Walking through mutations in an antibody Fv against a VapC family toxin

The target is a type II toxin-antitoxin system VapC family toxin from Desulfobacter, and the binder is an antibody Fv, a heavy-chain and a light-chain variable domain, each numbered sequentially from its first residue.

Target sequence: MIFLDTCALLYYAFERKQLSFTATRKIEENDGFLISSISIWEIGIKIKKGKLNIPISLQEFISKLHQVHHFYILSIDEKIWMDSLNLVWDHRDPADRVIVASAGANHMELLTSDRIILDFYFKAVW

Starting antibody: VH: EVKLEESGGGLVQPGGSMKLSCAASGFTFSLVDMDWVRQSPEKGLEWVAEIENKKNNYAIHYAESVKGRFTVSRDDSKSSVYLQMNSLRAEDTGIYYCSGMSGFYWGQGTLVTVSA VL: QVVLTQSPGIMSASPGEKVTITCSASSSISYVYWFQQKPGTSPKLWIYSTSWLASGVPARFRGSGSGTSYSLTISRMEAEDAATYYCQQASSYPLTFGGGTKLEIK

Every structure and every outcome described here was computed, so a "better" or "poorer" design is one predicted to bind more or less well, not one measured to do so.

Trial 1 combined heavy-chain Tyr105Glu + light-chain Tyr48Met, with the starting antibody as the parent. The double mutant was a far poorer predicted binder, and the parent was kept. In the parent, heavy-chain Tyr105, in the third heavy-chain binding loop (CDR-H3), hydrogen-bonded to target Asn53 and lay against target Pro55. Light-chain Tyr48, a framework residue just outside the binding loops, rested on target Phe14. With both mutations in place, the antibody could no longer be positioned on the target with confidence, so no new contacts can be read. Both mutations removed an aromatic ring that had touched the target, which may have contributed, but the pair doesn't show which loss mattered more.

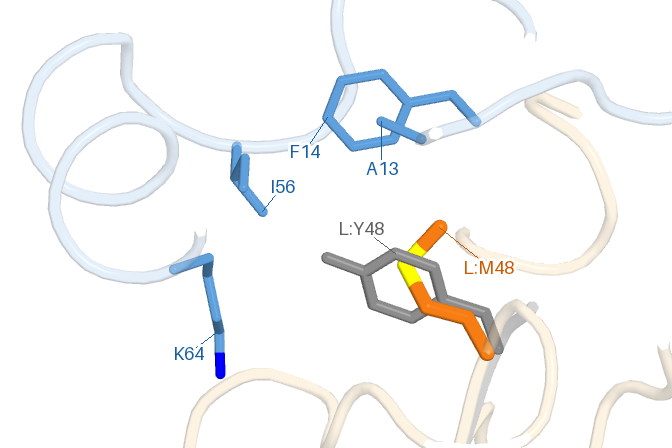
Light-chain Tyr48Met laid onto the parent's pose, with the old side chain in gray, the new one in orange and target residues Ala13, Phe14, Ile56 and Lys64 in blue. The close-ups each come from a single predicted structure, whose polar contacts are dashed; the discussion ignores those that don't recur across predictions.

Trial 2 brought together heavy-chain Ser102Phe + light-chain Ser30His + light-chain Tyr31Trp. Predicted affinity was far lower, and the starting antibody remained the parent. Heavy-chain Ser102, in CDR-H3, had only grazed target Phe14 and Lys17, while light-chain Ser30, in the first light-chain loop (CDR-L1), had brushed target Arg16, Thr24 and Glu28. Its neighbor, light-chain Tyr31, did more: it lay against Arg16 and its side chain hydrogen-bonded to the backbone of Lys17. The model gave no dependable placement for the triple mutant. All three new side chains were larger than the old ones, so crowding is a plausible cause, though not one that can be pinned to a single position.

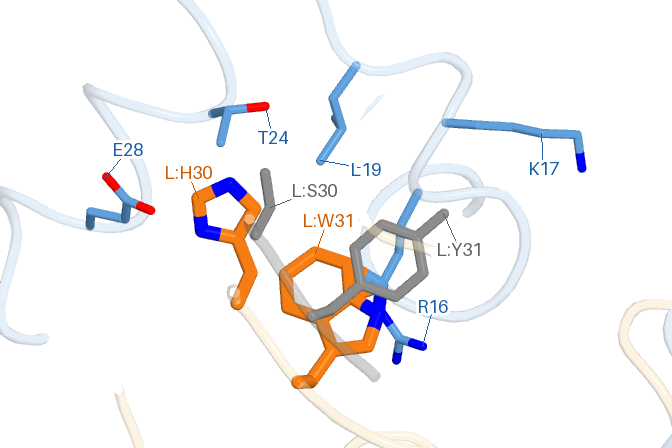
Light-chain Tyr31Trp and Ser30His near target residues Arg16, Lys17, Leu19, Thr24 and Glu28.

Trial 3 returned to the same CDR-L1 position with a single mutation, light-chain Tyr31Phe. This version was a better predicted binder, and it became the new parent. Tyrosine and phenylalanine differ only by a hydroxyl group. Phe31 kept its contact with target Arg16 but gave up the hydrogen bond to the backbone of Lys17. Losing a hydrogen bond and still improving may seem odd. One possible explanation is that the hydroxyl had to shed water to reach the target, and that its bond didn't fully repay the cost.

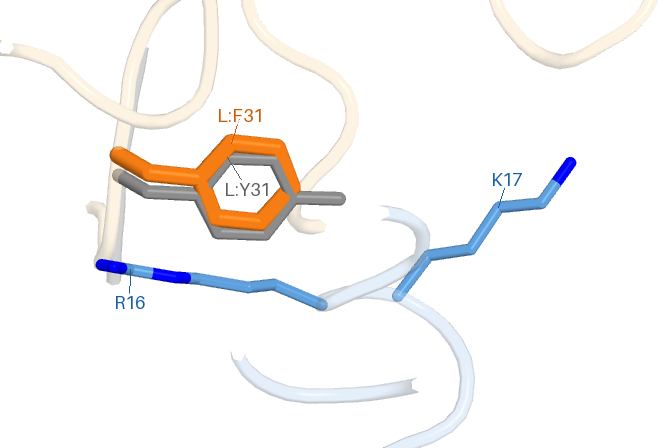
Light-chain Tyr31Phe beside target residues Arg16 and Lys17.

Trial 4 tested heavy-chain Phe104Val alone, in CDR-H3. It was predicted to diminish binding by a large margin, so the parent carrying Phe31 stayed. In that parent, Phe104 lay against target Phe14 and Pro55, two greasy residues. With valine there, the modelled complex lost its dependable pose. Valine is also hydrophobic, but it is smaller and has no ring, so it probably couldn't cover the same surface. Because nothing else changed, this result can be assigned to position 104.

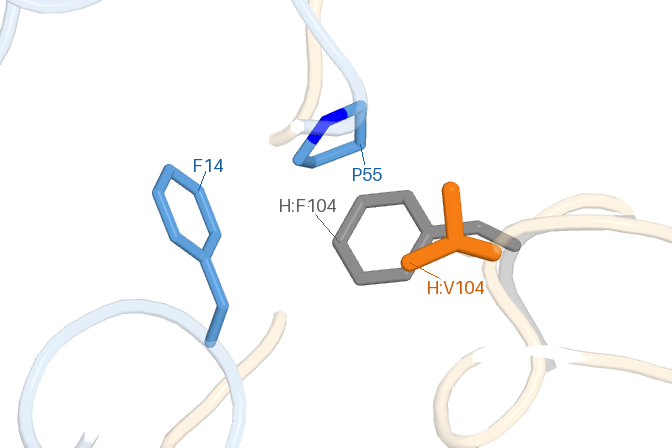
Heavy-chain Phe104Val beside target residues Phe14 and Pro55.

Trial 5 joined heavy-chain Glu52Arg + heavy-chain Tyr105Arg + light-chain Ser55Ala. The combination was a far poorer predicted binder, and the parent didn't change. Heavy-chain Glu52, in the second heavy-chain loop (CDR-H2), had done little more than skim target Gln18. Heavy-chain Tyr105 held its hydrogen bond to target Asn53 and its contact with Pro55, and light-chain Ser55, in the second light-chain loop (CDR-L2), hydrogen-bonded to target Glu60. None of these contacts could be followed into the mutant, which had no trustworthy pose. Replacing the Tyr105 ring with a charged, flexible arginine may have hurt, but the three changes can't be separated.

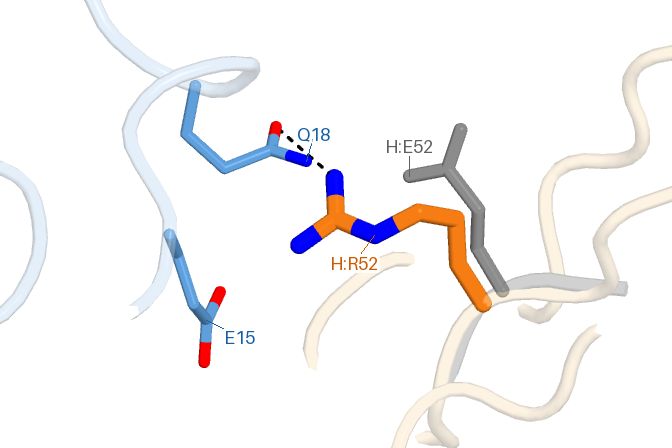
Heavy-chain Glu52Arg near target residues Glu15 and Gln18.

Trial 6 paired light-chain Tyr48Thr + light-chain Ala90Ser. Predicted affinity again fell sharply, and the parent was retained. Tyr48 was the residue resting on target Phe14; Ala90, in the third light-chain loop (CDR-L3), made only slight contact with target Lys17. The mutant's position on the target was too uncertain to interpret. Threonine is much smaller than tyrosine and has no ring to set against Phe14, so the change at position 48 is the likelier cause, though the trial doesn't isolate it.

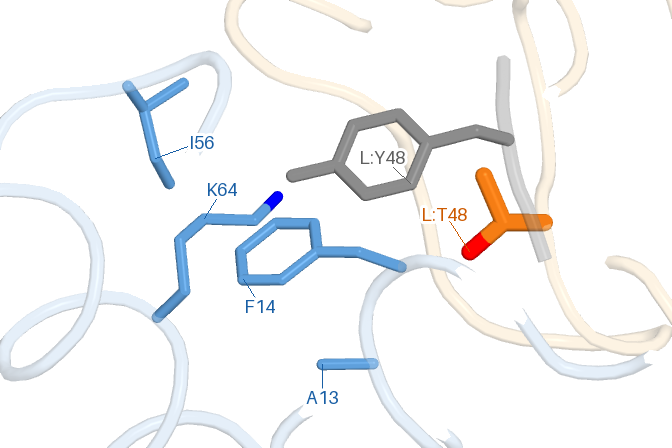
Light-chain Tyr48Thr near target residues Ala13, Phe14, Ile56 and Lys64.

Trial 7 made two changes, heavy-chain Ser102Asn + light-chain Tyr93Asp. Together they were predicted to boost binding, and both were carried into the new parent. Heavy-chain Ser102 had merely grazed target Phe14 and Lys17; Asn102 formed a hydrogen bond to Lys17. Light-chain Tyr93, in CDR-L3, had touched Lys17 only lightly, and Asp93 made no steady contact at all. Elsewhere, heavy-chain Asp33 no longer sat close to target Glu15, a pairing of two negative charges. The new hydrogen bond from Asn102 may account for some of the gain, but the share owed to each mutation is unknown.

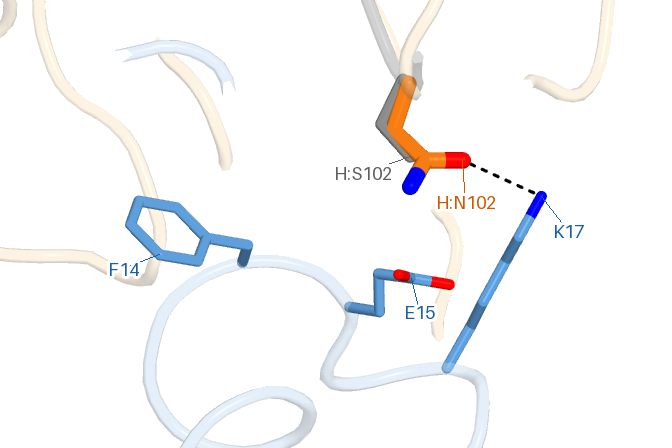
Heavy-chain Ser102Asn near target residues Phe14, Glu15 and Lys17.

Trial 8 altered two heavy-chain loops with Thr28Ser + Leu31Gly + Phe104Arg. The result was a much poorer predicted binder, leaving the parent as it was. In the first heavy-chain loop (CDR-H1), Thr28 had lightly touched target Gly50 and Asn53, while Leu31 had lain across target Lys51, Leu52 and Asn53. In CDR-H3, Phe104 again covered Phe14 and Pro55. The mutant could not be placed reliably. Two hydrophobic side chains were lost at once, one to glycine and one to a charged arginine, which probably weakened the greasy contacts, but their effects remain entangled.

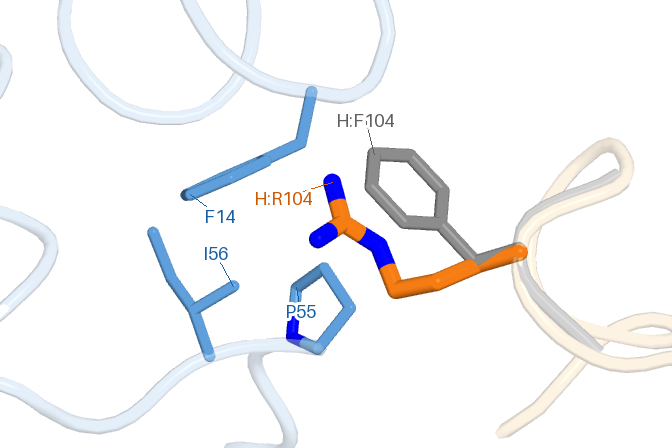
Heavy-chain Phe104Arg laid onto the parent's pose near target residues Phe14, Pro55 and Ile56.

Trial 9 examined light-chain Ser55His by itself. The mutant was a poorer predicted binder, and the parent was kept. Ser55, in CDR-L2, hydrogen-bonded to target Glu60. His55 kept that hydrogen bond and also lay against Glu60, so on paper it touched the target more. The contacts therefore don't explain the decline. What the trial does show is that added contact at a position need not bring higher predicted affinity.

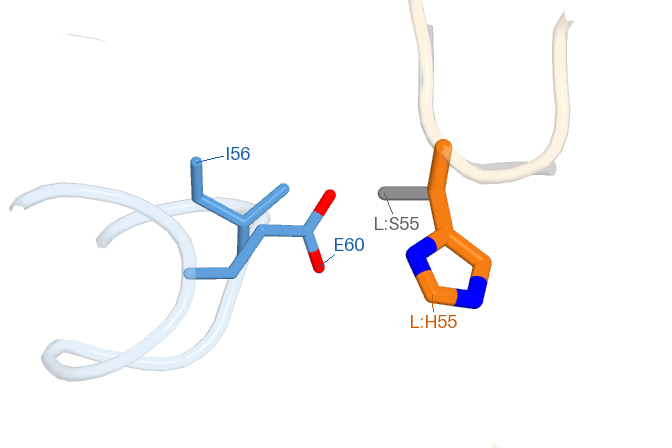
Light-chain Ser55His near target residues Ile56 and Glu60.

Trial 10 grouped heavy-chain Lys55Ala + heavy-chain Asn102Ser + light-chain Phe31Tyr. Predicted affinity was lower, and the parent stayed in place. Two of these mutations restored residues from the starting antibody. Ser102 lost the hydrogen bond to target Lys17 and only skimmed Glu15 and Lys17. Tyr31 regained its hydrogen bond to the backbone of Lys17 and still lay against Arg16. Lys55, in CDR-H2, had no steady contact before or after. Heavy-chain Met101 picked up contacts with target Asn53 and Ile54, yet these didn't make up the difference. The loss of the Asn102 hydrogen bond is one possible reason, though any of the three changes may have contributed.

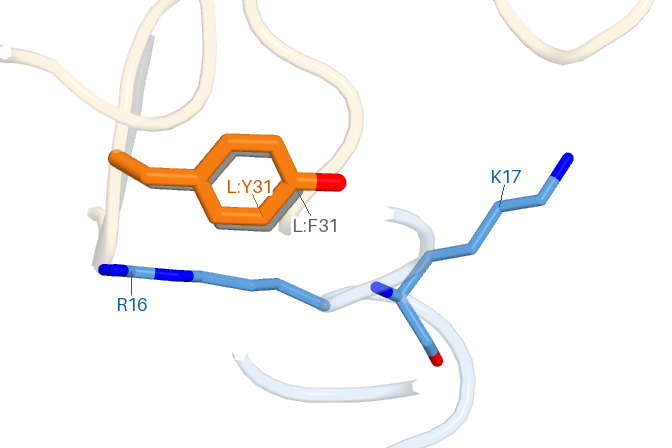
Light-chain Phe31Tyr beside target residues Arg16 and Lys17.

Trial 11 combined heavy-chain Leu31Phe + heavy-chain Glu50Arg. This was predicted to diminish binding greatly, and the parent was not replaced. Phe31, in CDR-H1, held the same contacts as Leu31, with target Lys51, Leu52 and Asn53. The change at position 50, in CDR-H2, was more drastic: Glu50 had formed a salt bridge with target Lys17, whereas Arg50 set a second positive charge near that lysine. Heavy-chain Val32 also lost its contact with Asn53, and Asn102 its hydrogen bond to Lys17. Charge repulsion at Lys17 is the likeliest cause, but Leu31Phe was present too and can't be cleared.

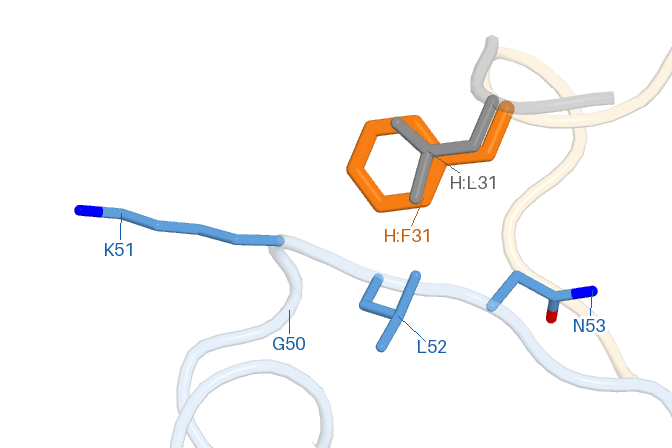
Heavy-chain Leu31Phe near target residues Gly50, Lys51, Leu52 and Asn53.

Trial 12 introduced three heavy-chain mutations, Thr28Asn + Ser30Asn + Met101Gln. The triple mutant was a better predicted binder and became the parent. In CDR-H1, Thr28 had made only light contact with target Gly50 and Asn53, while Asn28 hydrogen-bonded to Asn53 through its own backbone rather than its side chain. Residue 30 had no steady contact as serine or as asparagine. In CDR-H3, Met101 had lain against target Pro55; Gln101 kept that contact and added a hydrogen bond to Asn53. The hydrogen bond from Asn102 to Lys17 was lost, so the improvement came despite that. The polar side chain of Gln101 suits polar Asn53, which may have helped, but credit belongs to the group.

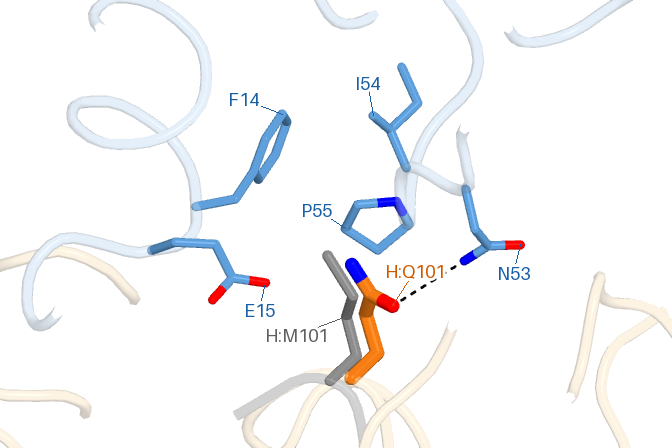
Heavy-chain Met101Gln near target residues Phe14, Glu15, Asn53, Ile54 and Pro55.

Trial 13 placed the largest aromatic side chain at the CDR-L1 position, light-chain Phe31Trp. It was a poorer predicted binder, so the parent kept Phe31. Trp31 still lay against target Arg16 and Lys17, just as Phe31 had. What disappeared was a neighboring contact, the hydrogen bond from the side chain of light-chain Tyr33 to the backbone of target Phe14. The bulk of tryptophan may have disturbed that neighbor. As a single mutation, this gives clearer evidence against tryptophan here than the earlier combination did.

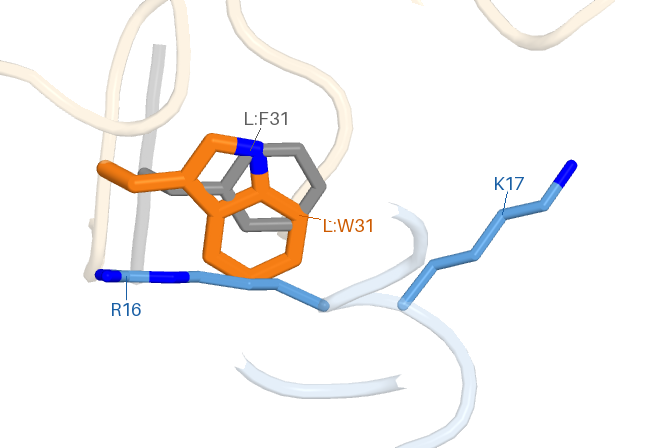
Light-chain Phe31Trp beside target residues Arg16 and Lys17.

Trial 14 changed only heavy-chain Gln101Phe, in CDR-H3. Predicted affinity was about the same, and the parent was kept. Gln101 had combined a hydrogen bond to target Asn53 with contact on Pro55. Phe101 lost the hydrogen bond but spread over Phe14, Glu15, Asn53, Ile54 and Pro55. The broader hydrophobic contact may have roughly offset the lost polar one.

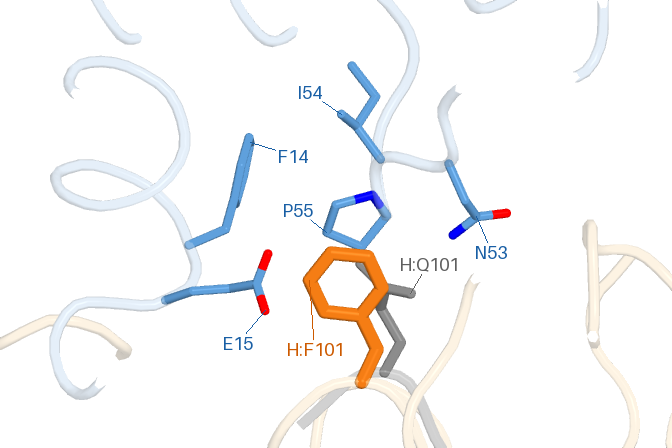
Heavy-chain Gln101Phe near target residues Phe14, Glu15, Asn53, Ile54 and Pro55.

The best design overall was therefore the parent that came out of trial 12. It carries heavy-chain Thr28Asn, Ser30Asn, Met101Gln and Ser102Asn, with light-chain Tyr31Phe and Tyr93Asp, and it is a far better predicted binder than the starting antibody. In its modelled complex, heavy-chain Asn102 hydrogen-bonds to target Glu15 and to the backbone of Phe14.

Final antibody: VH: EVKLEESGGGLVQPGGSMKLSCAASGFNFNLVDMDWVRQSPEKGLEWVAEIENKKNNYAIHYAESVKGRFTVSRDDSKSSVYLQMNSLRAEDTGIYYCSGQNGFYWGQGTLVTVSA VL: QVVLTQSPGIMSASPGEKVTITCSASSSISFVYWFQQKPGTSPKLWIYSTSWLASGVPARFRGSGSGTSYSLTISRMEAEDAATYYCQQASSDPLTFGGGTKLEIK

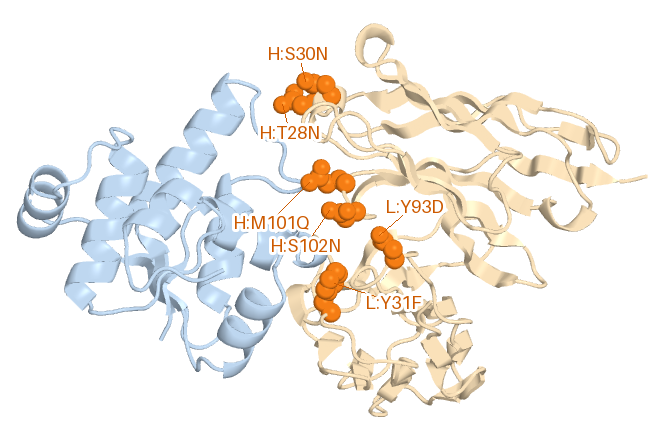
The whole final complex, with the target in pale blue, the antibody in pale orange, and the side chains that differ from the start as orange spheres.

Taken together, the predictions favor a binder that meets this target with aromatic side chains around Phe14 and Pro55. The firmest case is heavy-chain position 104, where phenylalanine is favored: valine alone caused a large predicted loss, and arginine fared no better in a combination. Tyrosine is also favored at heavy-chain 105 and light-chain 48, although every replacement there was tested alongside other changes.

Near target Arg16 and Lys17, light-chain position 31 favors a flat ring of moderate size without a hydroxyl. Phenylalanine did better than tyrosine when tested alone, and tryptophan alone did worse. For Lys17 itself, a negative charge at heavy-chain 50 looks valuable and a positive one is best avoided, with the caution that arginine was tried there only with a second mutation.

Around target Asn53, heavy-chain position 101 can be polar or aromatic, since glutamine and phenylalanine came out about equal. Leucine at heavy-chain 31 is a sensible choice, though its replacements were never tested alone. Asparagine at heavy-chain 102 appeared in a favorable pair, but its own contribution is unproven. At light-chain 55, facing Glu60, small serine is favored over histidine. Light-chain Ser49, Trp52 and Leu53 also touch the target in the final model, but they were never varied, so their importance remains open.